# Side-chain changes in a minibinder for a Yonginvirus Ryr domain protein

Our starting design is a three-helix minibinder of 63 residues. It sits against a mostly helical surface of a ryanodine receptor Ryr domain-containing protein from an unclassified Yonginvirus.

The target sequence, possibly a single domain, is: MKVHKLPEPLMHLILMSAGKVLSESADMNHMLDKADQLMNHEFRDFAQVDDYRGIAFLCHEVNRAYCEALGDTSQPKWDDAPLWQVQSALKGVELHMSGDFPPSASHESWMKEKLDTGWVYGEVKDPEAKTHPCLVPFDQLPPEQKVKDFLFRAVVHAFK

The starting binder is: RSEKKRRAMRAVLRIGLRLFPVNPKAFAKSAVELAEVFEDPEFTERLFNLARLFRIEEEEEEE

The predicted pose of the binder on its target:
């Protein structure tokens, strides 16, 4: 059977898989296995995301992978995430699907909720003392923290 | 600090490699914003090179 014309999202996933495999110096067999896996499993997860829960799942997992790359393995998998975190992700998806908002909007909403529940700025995150180092205006966040909000919006916009 | 910034830029490039093919036009807009956050010319060039990788077929198909 010849694969003459693929849906546009599937073709993009194949090209992305080939680019990733080549950049990691994988051999040809690994490249073929990865492309096949994306077409049958990972593409289904991406290409069939058509509701806000699926988009929120991807946002969460992208953030978790980003954090792990920076050495922070404390984020739970989506299936293990507490309800407040799931609801926060859904609210963020709903916001960015509804219009063109700045990435700081999620930070501002998160910060308001923390301040309303007694949290204050502190150099160390301490749930018992209710201190958090990111309780500062968005402009004052380090670049690597600002990126989290830009990535969240980027994932949502991919499915808008 | 500098190390965290470098790790963050590398992570964004790897994530972008997965997100670009889903919606290249939408991610290109995000890429401009991400480049502005880091203000690093080498990162900016690498990020935009991903856009070229996923647009080669579009330039040859139609106007």
């Amino acid at each position: 059977m010849k694969v003459h014309k693929l849906p546009e999202p599937l073709m993009h996933l194949i090209l992305m898989s080939a680019g990733k495999v080549l950049s990691e110096s994988a051999d040809m067999n690994h490249m073929l296995d990865k492309a096949d896996q994306l077409m049958n499993h990972e593409f289904r997860d991406f290409a069939q995301v058509d509701d806000y829960r699926g988009i929120a799942f991807l946002c969460h997992e992208v953030n978790r992978a980003y954090c792990e790359a920076l050495g922070d393995t404390s984020q739970p998998k989506w299936d293990d995430a507490p309800l407040w975190q799931v609801q926060s992700a859904l609210k963020g998806v709903e916001l960015h699907m509804s219009g063109d908002f700045p990435p700081s909007a999620s930070h501002e909403s998160w910060m308001k909720e923390k301040l309303d529940t007694g949290w204050v700025y502190g150099e160390v995150k301490d749930p018992e003392a209710k201190t958090h180092p990111c309780l500062v205006p968005f402009d004052q966040l380090p670049p690597e923290q600002k990126v989290k909000d830009f990535l969240f919006r980027a994932v949502v916009h991919a499915f808008k | 600090r500098s190390e965290k910034k470098r790790r963050a830029m590398r992570a964004v490039l790897r994530i972008g490699l997965r997100l670009f093919p889903v919606n290249p036009k939408a991610f290109a807009k995000s890429a401009v914003e991400l480049a502005e956050v880091f203000e690093d010319p080498e990162f900016t060039e690498r990020l935009f090179n991903l856009a070229r990788l996923f647009r080669i077929e579009e330039e040859e198909e139609e106007e």

The binder's first helix lays Ala8, Ala11, Ile15 and Leu19 along the target's Val62, Tyr66, Leu70, Leu151 and Val155. Its second helix covers target Pro143, Val147 and Phe150, and the third reaches target Leu15.

Every structure we discuss is a computed model, and every binding outcome is a prediction drawn from such models, not a measurement. We compare each candidate with the parent sequence, the best design so far, and carry mutations forward only when they improve on it. Mutations always refer to the binder.

## Ala28Phe/Phe43Thr

Our first candidate, Ala28Phe/Phe43Thr, is predicted to be strongly deleterious. Neither original residue, in the second and third helices respectively, has lasting contact with the target, yet the model can no longer place the binder reliably. Contacts don't explain this; the size changes may disturb the binder's own core.

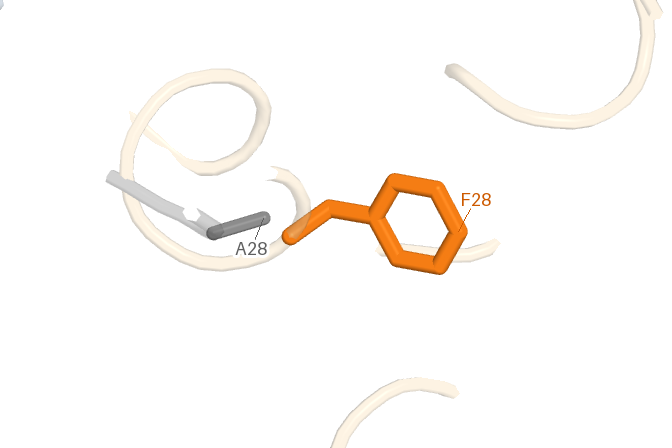
Ala28Phe is laid onto the parent's pose, with the old side chain gray and the new one orange; target residues, blue in these close-ups, are too distant to appear. Dashes in these pictures mark polar contacts in a single prediction; a bond that most other predictions lack is treated as absent in the text.

## Arg18Leu/Val22Trp

With Arg18Leu/Val22Trp, the modelled interaction gets much weaker. In the parent, first-helix Arg18 lies against target Met16, and Val22 against target Ala158 and Phe159. The candidate has no dependable binding position. Tryptophan may be too large for valine's place, though either mutation could be responsible.

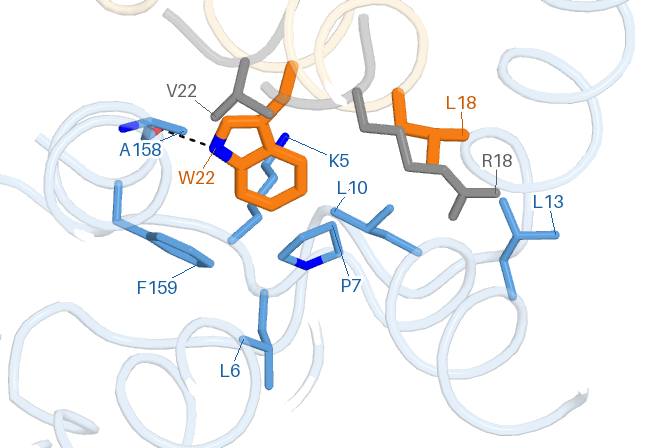
Arg18Leu/Val22Trp is shown with target residues including Leu6, Leu10, Ala158 and Phe159.

## Arg18Leu/Phe20Leu/Arg46Gln

Arg18Leu/Phe20Leu/Arg46Gln is predicted to be beneficial and becomes the parent sequence. Position 18 leaves target Met16 and now grazes target Ile14, Ala18 and Val62, nonpolar neighbors that should suit leucine. Positions 20 and 46 stay off the interface. The binder resettles, with Leu19 taking over from Phe27 against target Ala154.

We can't divide the credit, but since Leu18 is accepted here, tryptophan looks the likelier problem in the previous candidate.

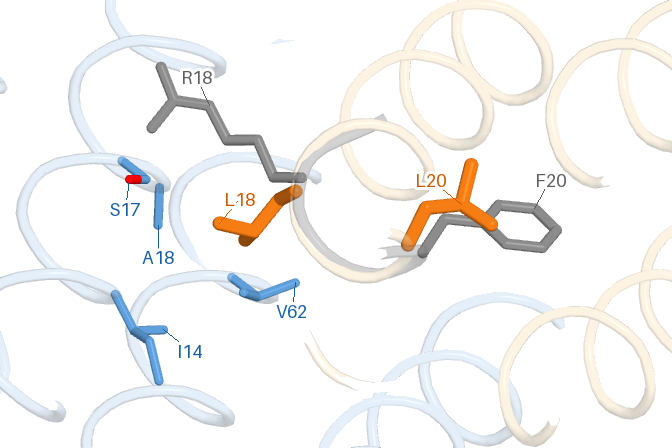
Arg18Leu and Phe20Leu appear with target Ile14, Ser17, Ala18 and Val62, the old binder laid onto the new pose.

## Ala8Val/Val37Tyr

The prediction for Ala8Val/Val37Tyr is strongly deleterious. The parent's Ala8 nestles against target Tyr66, Leu70 and Glu144, while its Val37 meets target Pro143, Lys146 and Phe150. Enlarging both leaves no credible docked arrangement, suggesting that at least one site has little room to spare.

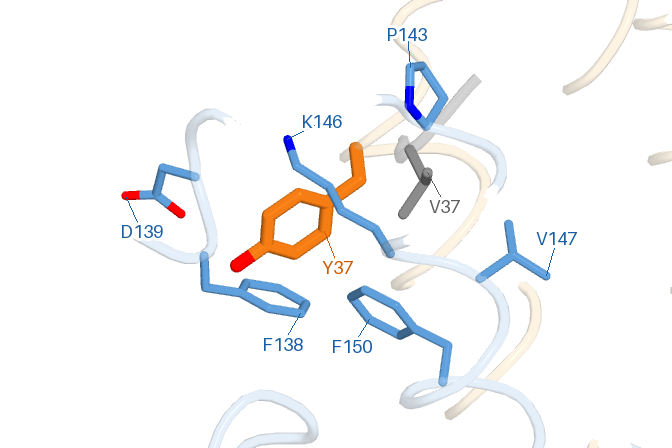
Val37Tyr is laid onto the parent's pose near target Pro143, Lys146, Val147 and Phe150.

## Arg14Ile/Leu18Ile/Glu33Tyr

Arg14Ile/Leu18Ile/Glu33Tyr makes the modelled interaction far weaker. Binder Arg14 and Leu18 have only glancing contacts in the parent, but Glu33 rests on target Phe150 and forms a salt bridge with target Arg153. Tyrosine cannot supply that negative charge. This may be why the binder finds no reliable placement, although two β-branched isoleucines could also strain its first helix.

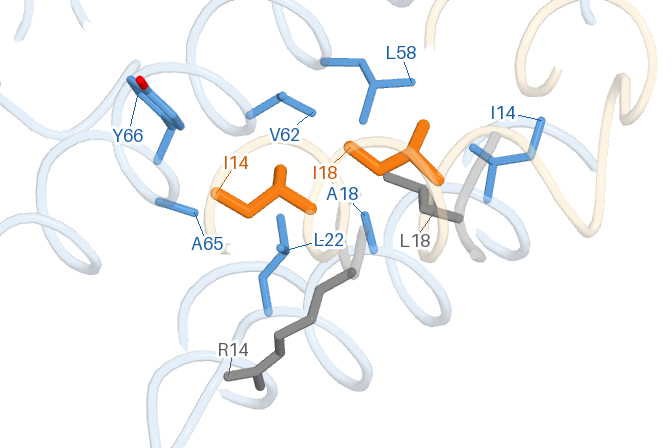
Arg14Ile and Leu18Ile are laid onto the parent's pose near target Ile14, Ala18, Leu22 and Val62.

## Met9Gln/Val22Ile

For Met9Gln/Val22Ile, the modelled interaction gets stronger, and both mutations join the parent sequence. Position 9 makes no regular target contact before or after. Binder Ile22 keeps valine's partners, target Ala158 and Phe159, and its extra carbon plausibly fills that hydrophobic spot better. Gln9 may also contribute indirectly.

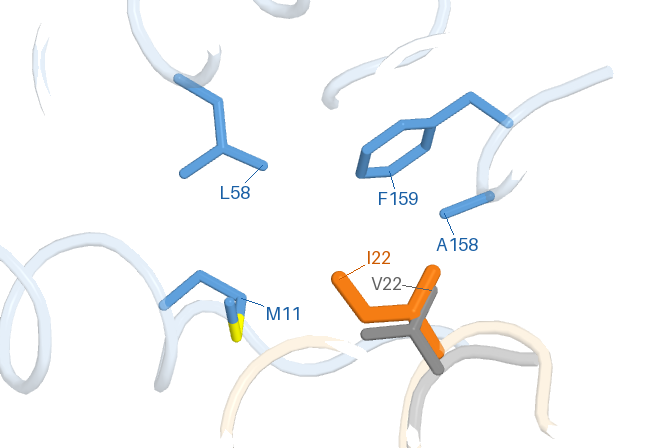
Val22Ile appears with target Met11, Leu58, Ala158 and Phe159, the old binder laid onto the new pose.

## Lys4Glu/Leu53Glu/Glu58Val

Lys4Glu/Leu53Glu/Glu58Val is predicted to be neutral, so the parent stays. Binder Lys4 lies against target Leu70 and Glu144; glutamate keeps only Glu144, bringing like charges together. In the third helix, position 53 loses target Met28 and Leu32, and position 58 remains out of contact. These apparent drawbacks have little net cost.

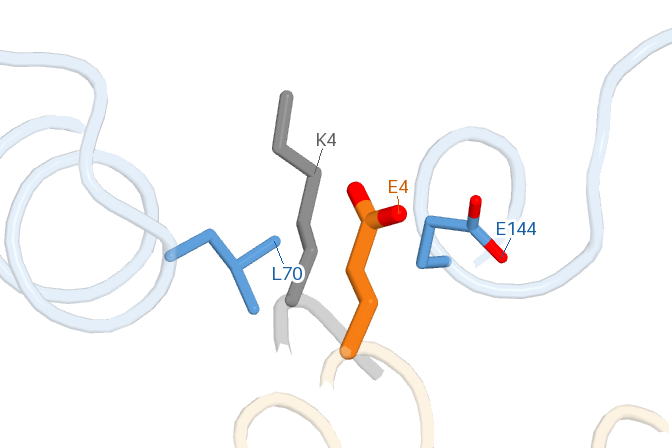
Lys4Glu is shown beside target Leu70 and Glu144.

## Leu19Met/Glu57Ala

With Leu19Met/Glu57Ala, we see a weaker modelled interaction. Binder Leu19 touches target Ala154 and Val155, whereas methionine retains only Val155. Ala57 removes a like-charge approach to target Asp36 and meets target Leu6 and Leu10, which looks helpful. But the binder moves, and its Leu18 loses target Ile14. Leucine's compact, branched shape may fit position 19 better.

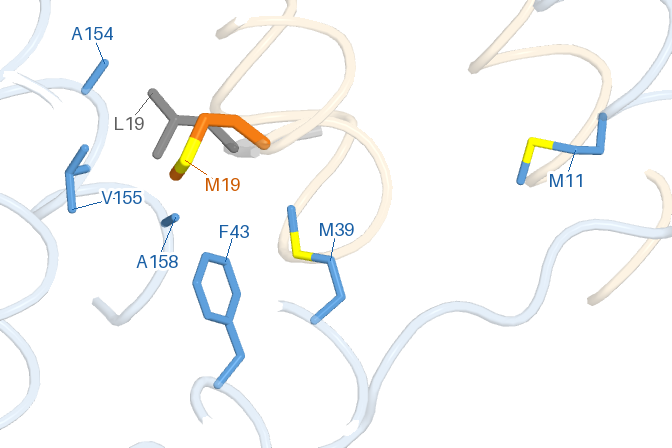
Leu19Met is shown among target residues including Met11, Ala154, Val155 and Ala158.

## Leu17Met/Ala26Val

Leu17Met/Ala26Val is predicted to be highly deleterious. Binder position 17, unengaged in the parent, now brushes target Val21. Val26, in the second helix, keeps alanine's contact with target His157 and adds Ala154. The binder shifts, its Val12 gaining target Val147 while its Leu19 loses Ala154. Perhaps the larger residue at 26 displaces a more useful contact.

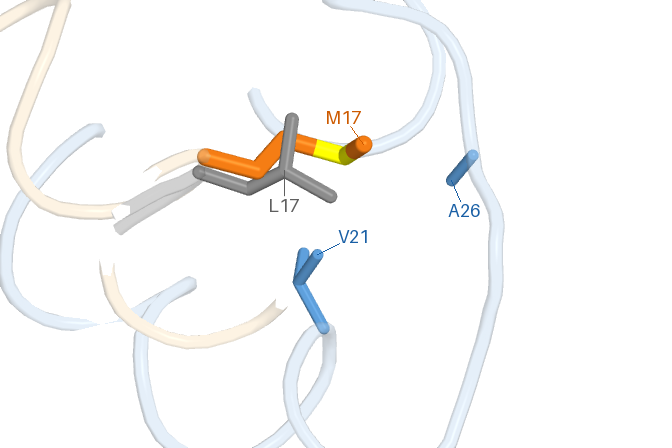
Leu17Met appears with target Val21 and Ala26, the old binder laid onto the new pose.

## Leu18Phe/Glu33Asp

Leu18Phe/Glu33Asp leaves the modelled interaction about unchanged. Phenylalanine gives up leucine's contacts with target Met11 and Ile14 and only skims target Leu58. As the binder adjusts, its Ser30 gains target Ala154 and its Leu34 loses target Val147. Asp33 preserves both the Phe150 contact and the salt bridge to target Arg153, suggesting that a shorter acid can serve.

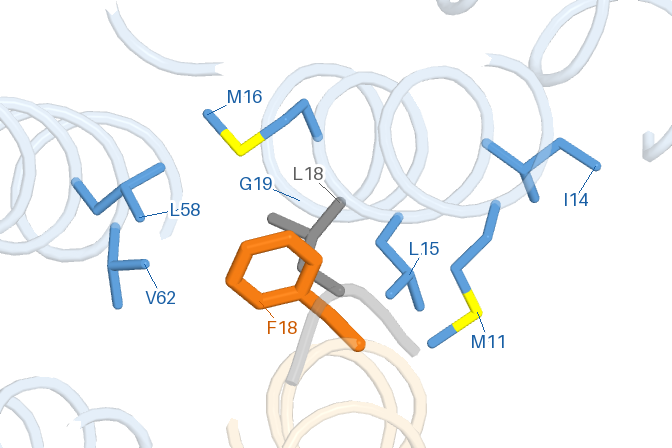
Leu18Phe is shown among target residues including Met11, Ile14, Leu58 and Val62.

## Arg7Phe/Arg10Lys

A neutral prediction follows for Arg7Phe/Arg10Lys. Either side chain at binder position 7 only grazes target Ala69 and Leu70, and Lys10 drops arginine's faint contact with target Leu22. The binder repositions, separating its Leu18 from target Ile14. Both mutated sites seem peripheral, with little for an aromatic ring to gain at 7.

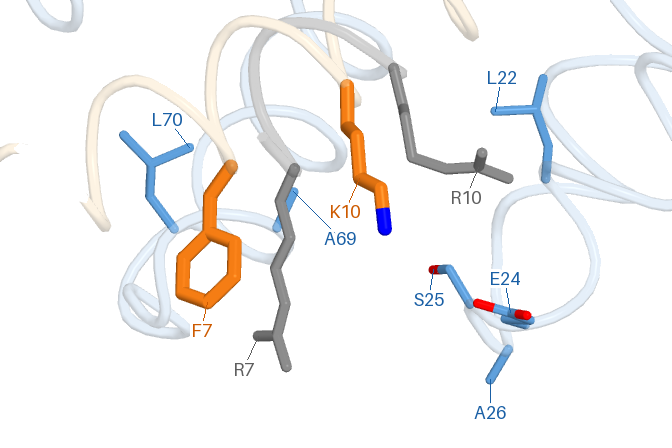
Arg7Phe/Arg10Lys is shown with target residues including Leu22, Ala69 and Leu70.

## Ala8Val/Arg14Lys/Glu33Arg

The modelled interaction gets drastically weaker with Ala8Val/Arg14Lys/Glu33Arg, and no trustworthy complex emerges. In the parent, Ala8 fits against target Tyr66 and Leu70, Arg14 lies on target Leu22, and Glu33 pairs with target Arg153. Arginine at 33 would turn that attraction into repulsion, and valine at 8 may again crowd its neighbors.

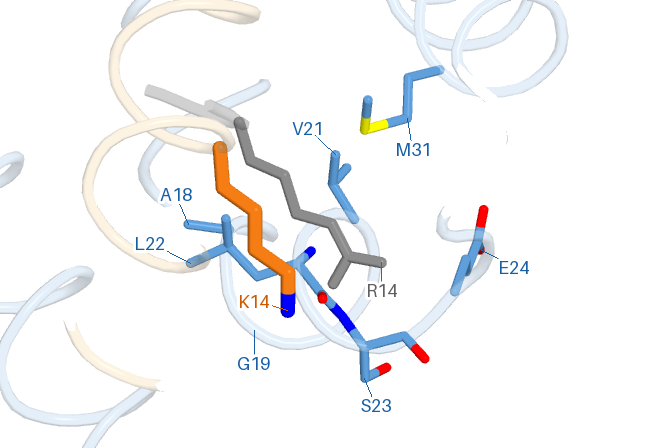
Arg14Lys is laid onto the parent's pose near target Val21, Leu22 and Glu24.

## Arg14Leu/Glu58Lys

Arg14Leu/Glu58Lys is predicted to be neutral. The binder shifts and position 14 lets go of target Leu22, while position 58 has no partner with either charge. Arg14 thus appears dispensable, which directs suspicion for the previous result toward positions 8 and 33.

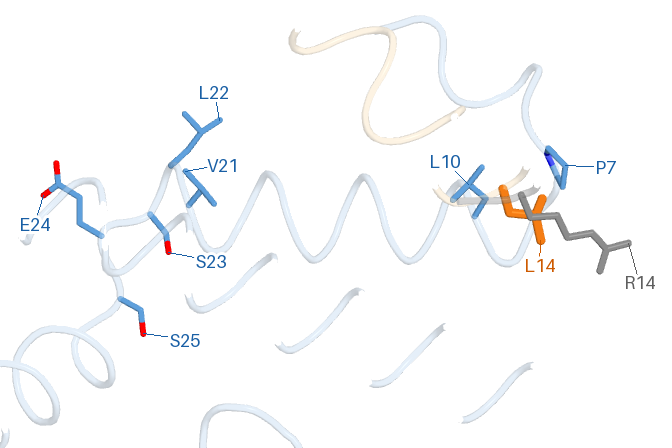
Arg14Leu is shown with target residues including Val21, Leu22 and Glu24.

## Leu53Glu/Glu58Val

Under Leu53Glu/Glu58Val, the modelled interaction holds steady. Binder position 53 again loses target Met28 and Leu32, position 58 stays clear, and binder Leu18 picks up target Ala18. We saw this pair with Lys4Glu and got the same outcome, so that charge reversal seems to matter little.

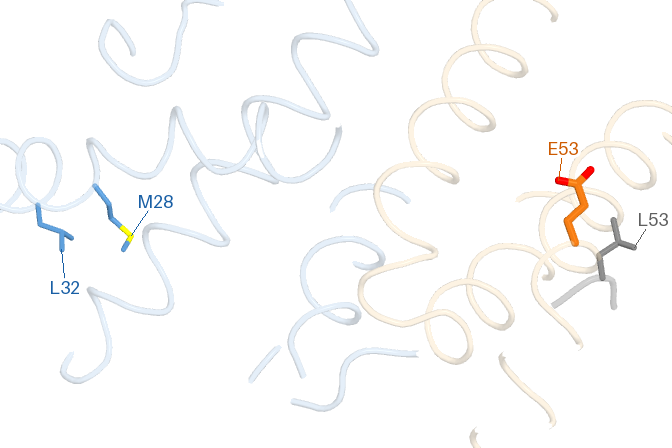
Leu53Glu is shown beside target Met28 and Leu32.

## Lys4Leu/Leu19Phe

Lys4Leu/Leu19Phe is predicted to be deleterious. Leu4 keeps lysine's partners, target Leu70 and Glu144. Phe19 holds target Val155 and reaches Val62 and Phe159, but loses Ala154, and the displaced binder's Leu18 leaves target Ile14. Position 4 has already tolerated a change, so the ring at 19 is the likelier cause.

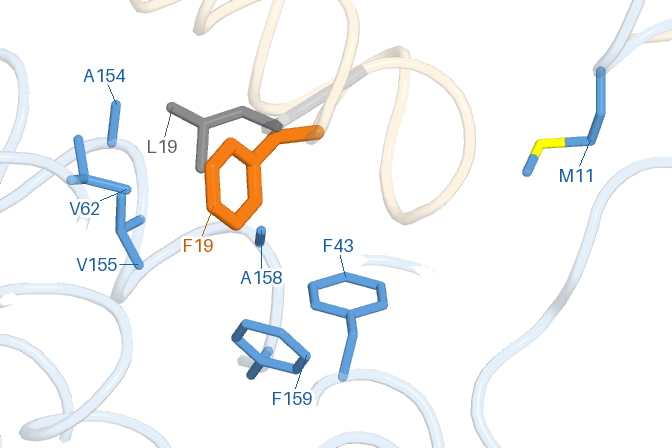
Leu19Phe is shown among target residues including Val62, Ala154, Val155 and Phe159.

## Lys5Gln/Glu63Ala

Lys5Gln/Glu63Ala strengthens the modelled interaction, and we carry both mutations forward. Unlike lysine, Gln5 lightly touches target Pro143 and Glu144. The binder's terminal residue 63 stays free of the target, and its Leu18 loses target Ile14. These small contact changes don't readily explain the gain.

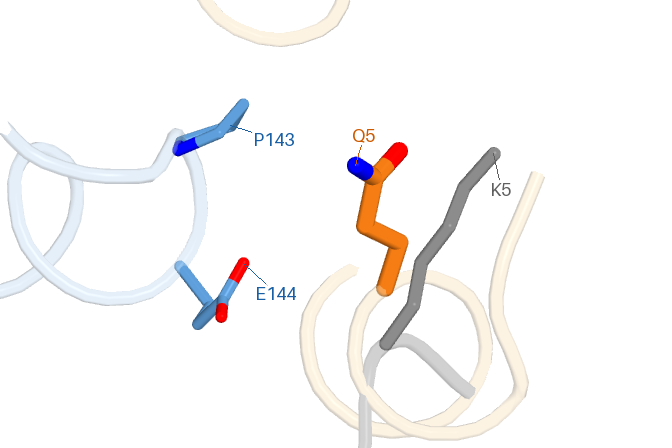
Lys5Gln is shown beside target Pro143 and Glu144.

## Ala28Phe/Leu34Val/Phe43Thr

For Ala28Phe/Leu34Val/Phe43Thr, the prediction is severely deleterious. Binder Leu34 sits firmly against target Val147 and Phe150, which the shorter valine scarcely reaches. The binder shifts, with Val12 gaining target Tyr66 and Val147 and Lys4 losing target Leu70. Positions 28 and 43 remain off the interface, but that pair fared badly before, so we can't single out Val34.

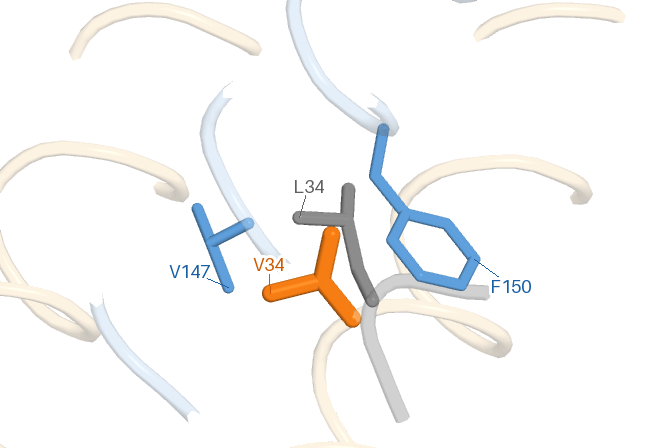
Leu34Val appears with target Val147 and Phe150, the old binder laid onto the new pose.

## Val12Leu/Phe54Thr/Glu57Lys

Val12Leu/Phe54Thr/Glu57Lys gives a weaker modelled interaction. Leu12 firms up valine's light contacts with target Tyr66 and Val147 and adds Leu151. However, Thr54 loses phenylalanine's hold on target Leu6 and Ile14, and position 57 has no partner either way. The binder moves, parting its Lys4 from target Leu70. Losing the aromatic contact may outweigh the gain, or Leu12 may itself push the helix aside.

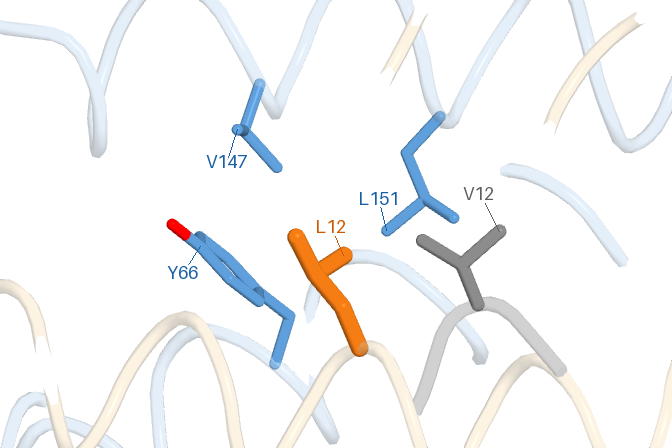
Val12Leu is shown with target Tyr66, Val147 and Leu151.

## What this target wants from a binder

Our best design carries Lys5Gln/Met9Gln/Arg18Leu/Phe20Leu/Val22Ile/Arg46Gln/Glu63Ala. Its modelled interaction is much stronger than the starting design's, and the interface is predicted with confidence.

Its sequence is: RSEKQRRAQRAVLRIGLLLLPINPKAFAKSAVELAEVFEDPEFTEQLFNLARLFRIEEEEEEA

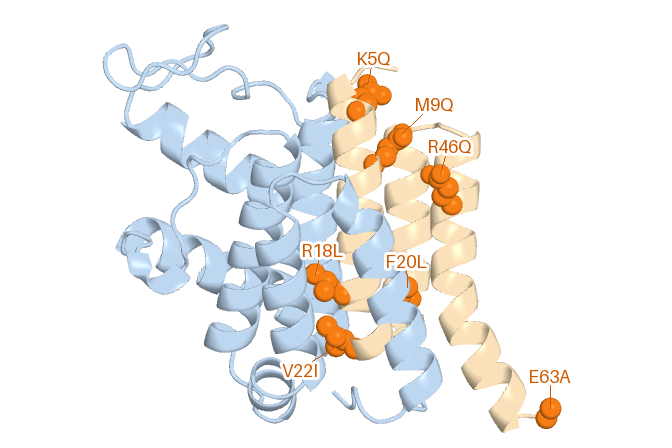
The whole final complex is shown with the target pale blue, the binder pale orange and the side chains that differ from the start as orange spheres.

The predictions favor a closely fitted hydrophobic face. On the binder's first helix, that means small residues at 8 and 11 against target Tyr66, and Ile15 against target Val62, Tyr66 and Leu151, though 11 and 15 were never varied. They favor leucine at 19, on target Ala154 and Val155, and isoleucine at 22, on target Met1, Ala158 and Phe159. Next door, binder Asn23 hydrogen-bonds to the backbone of target Ala158.

On the second helix, they favor a small residue at 26 beside target His157 and an acid at 33 for target Arg153. Binder Leu34, Val37 and Phe38 provide nonpolar cover for the patch formed by target Pro143, Val147 and Phe150. On the third helix, Phe54 appears worth keeping against target Leu6 and Ile14. Binder positions 4, 7, 10, 14, 53 and 58 look more forgiving.

Because mutations came in groups, the warnings are inferences. The predictions argue against added bulk at binder positions 8, 26 and 37, tryptophan at 22, methionine or phenylalanine at 19, loss of the negative charge at 33, and Ala28Phe/Phe43Thr, even though that pair lies away from the target.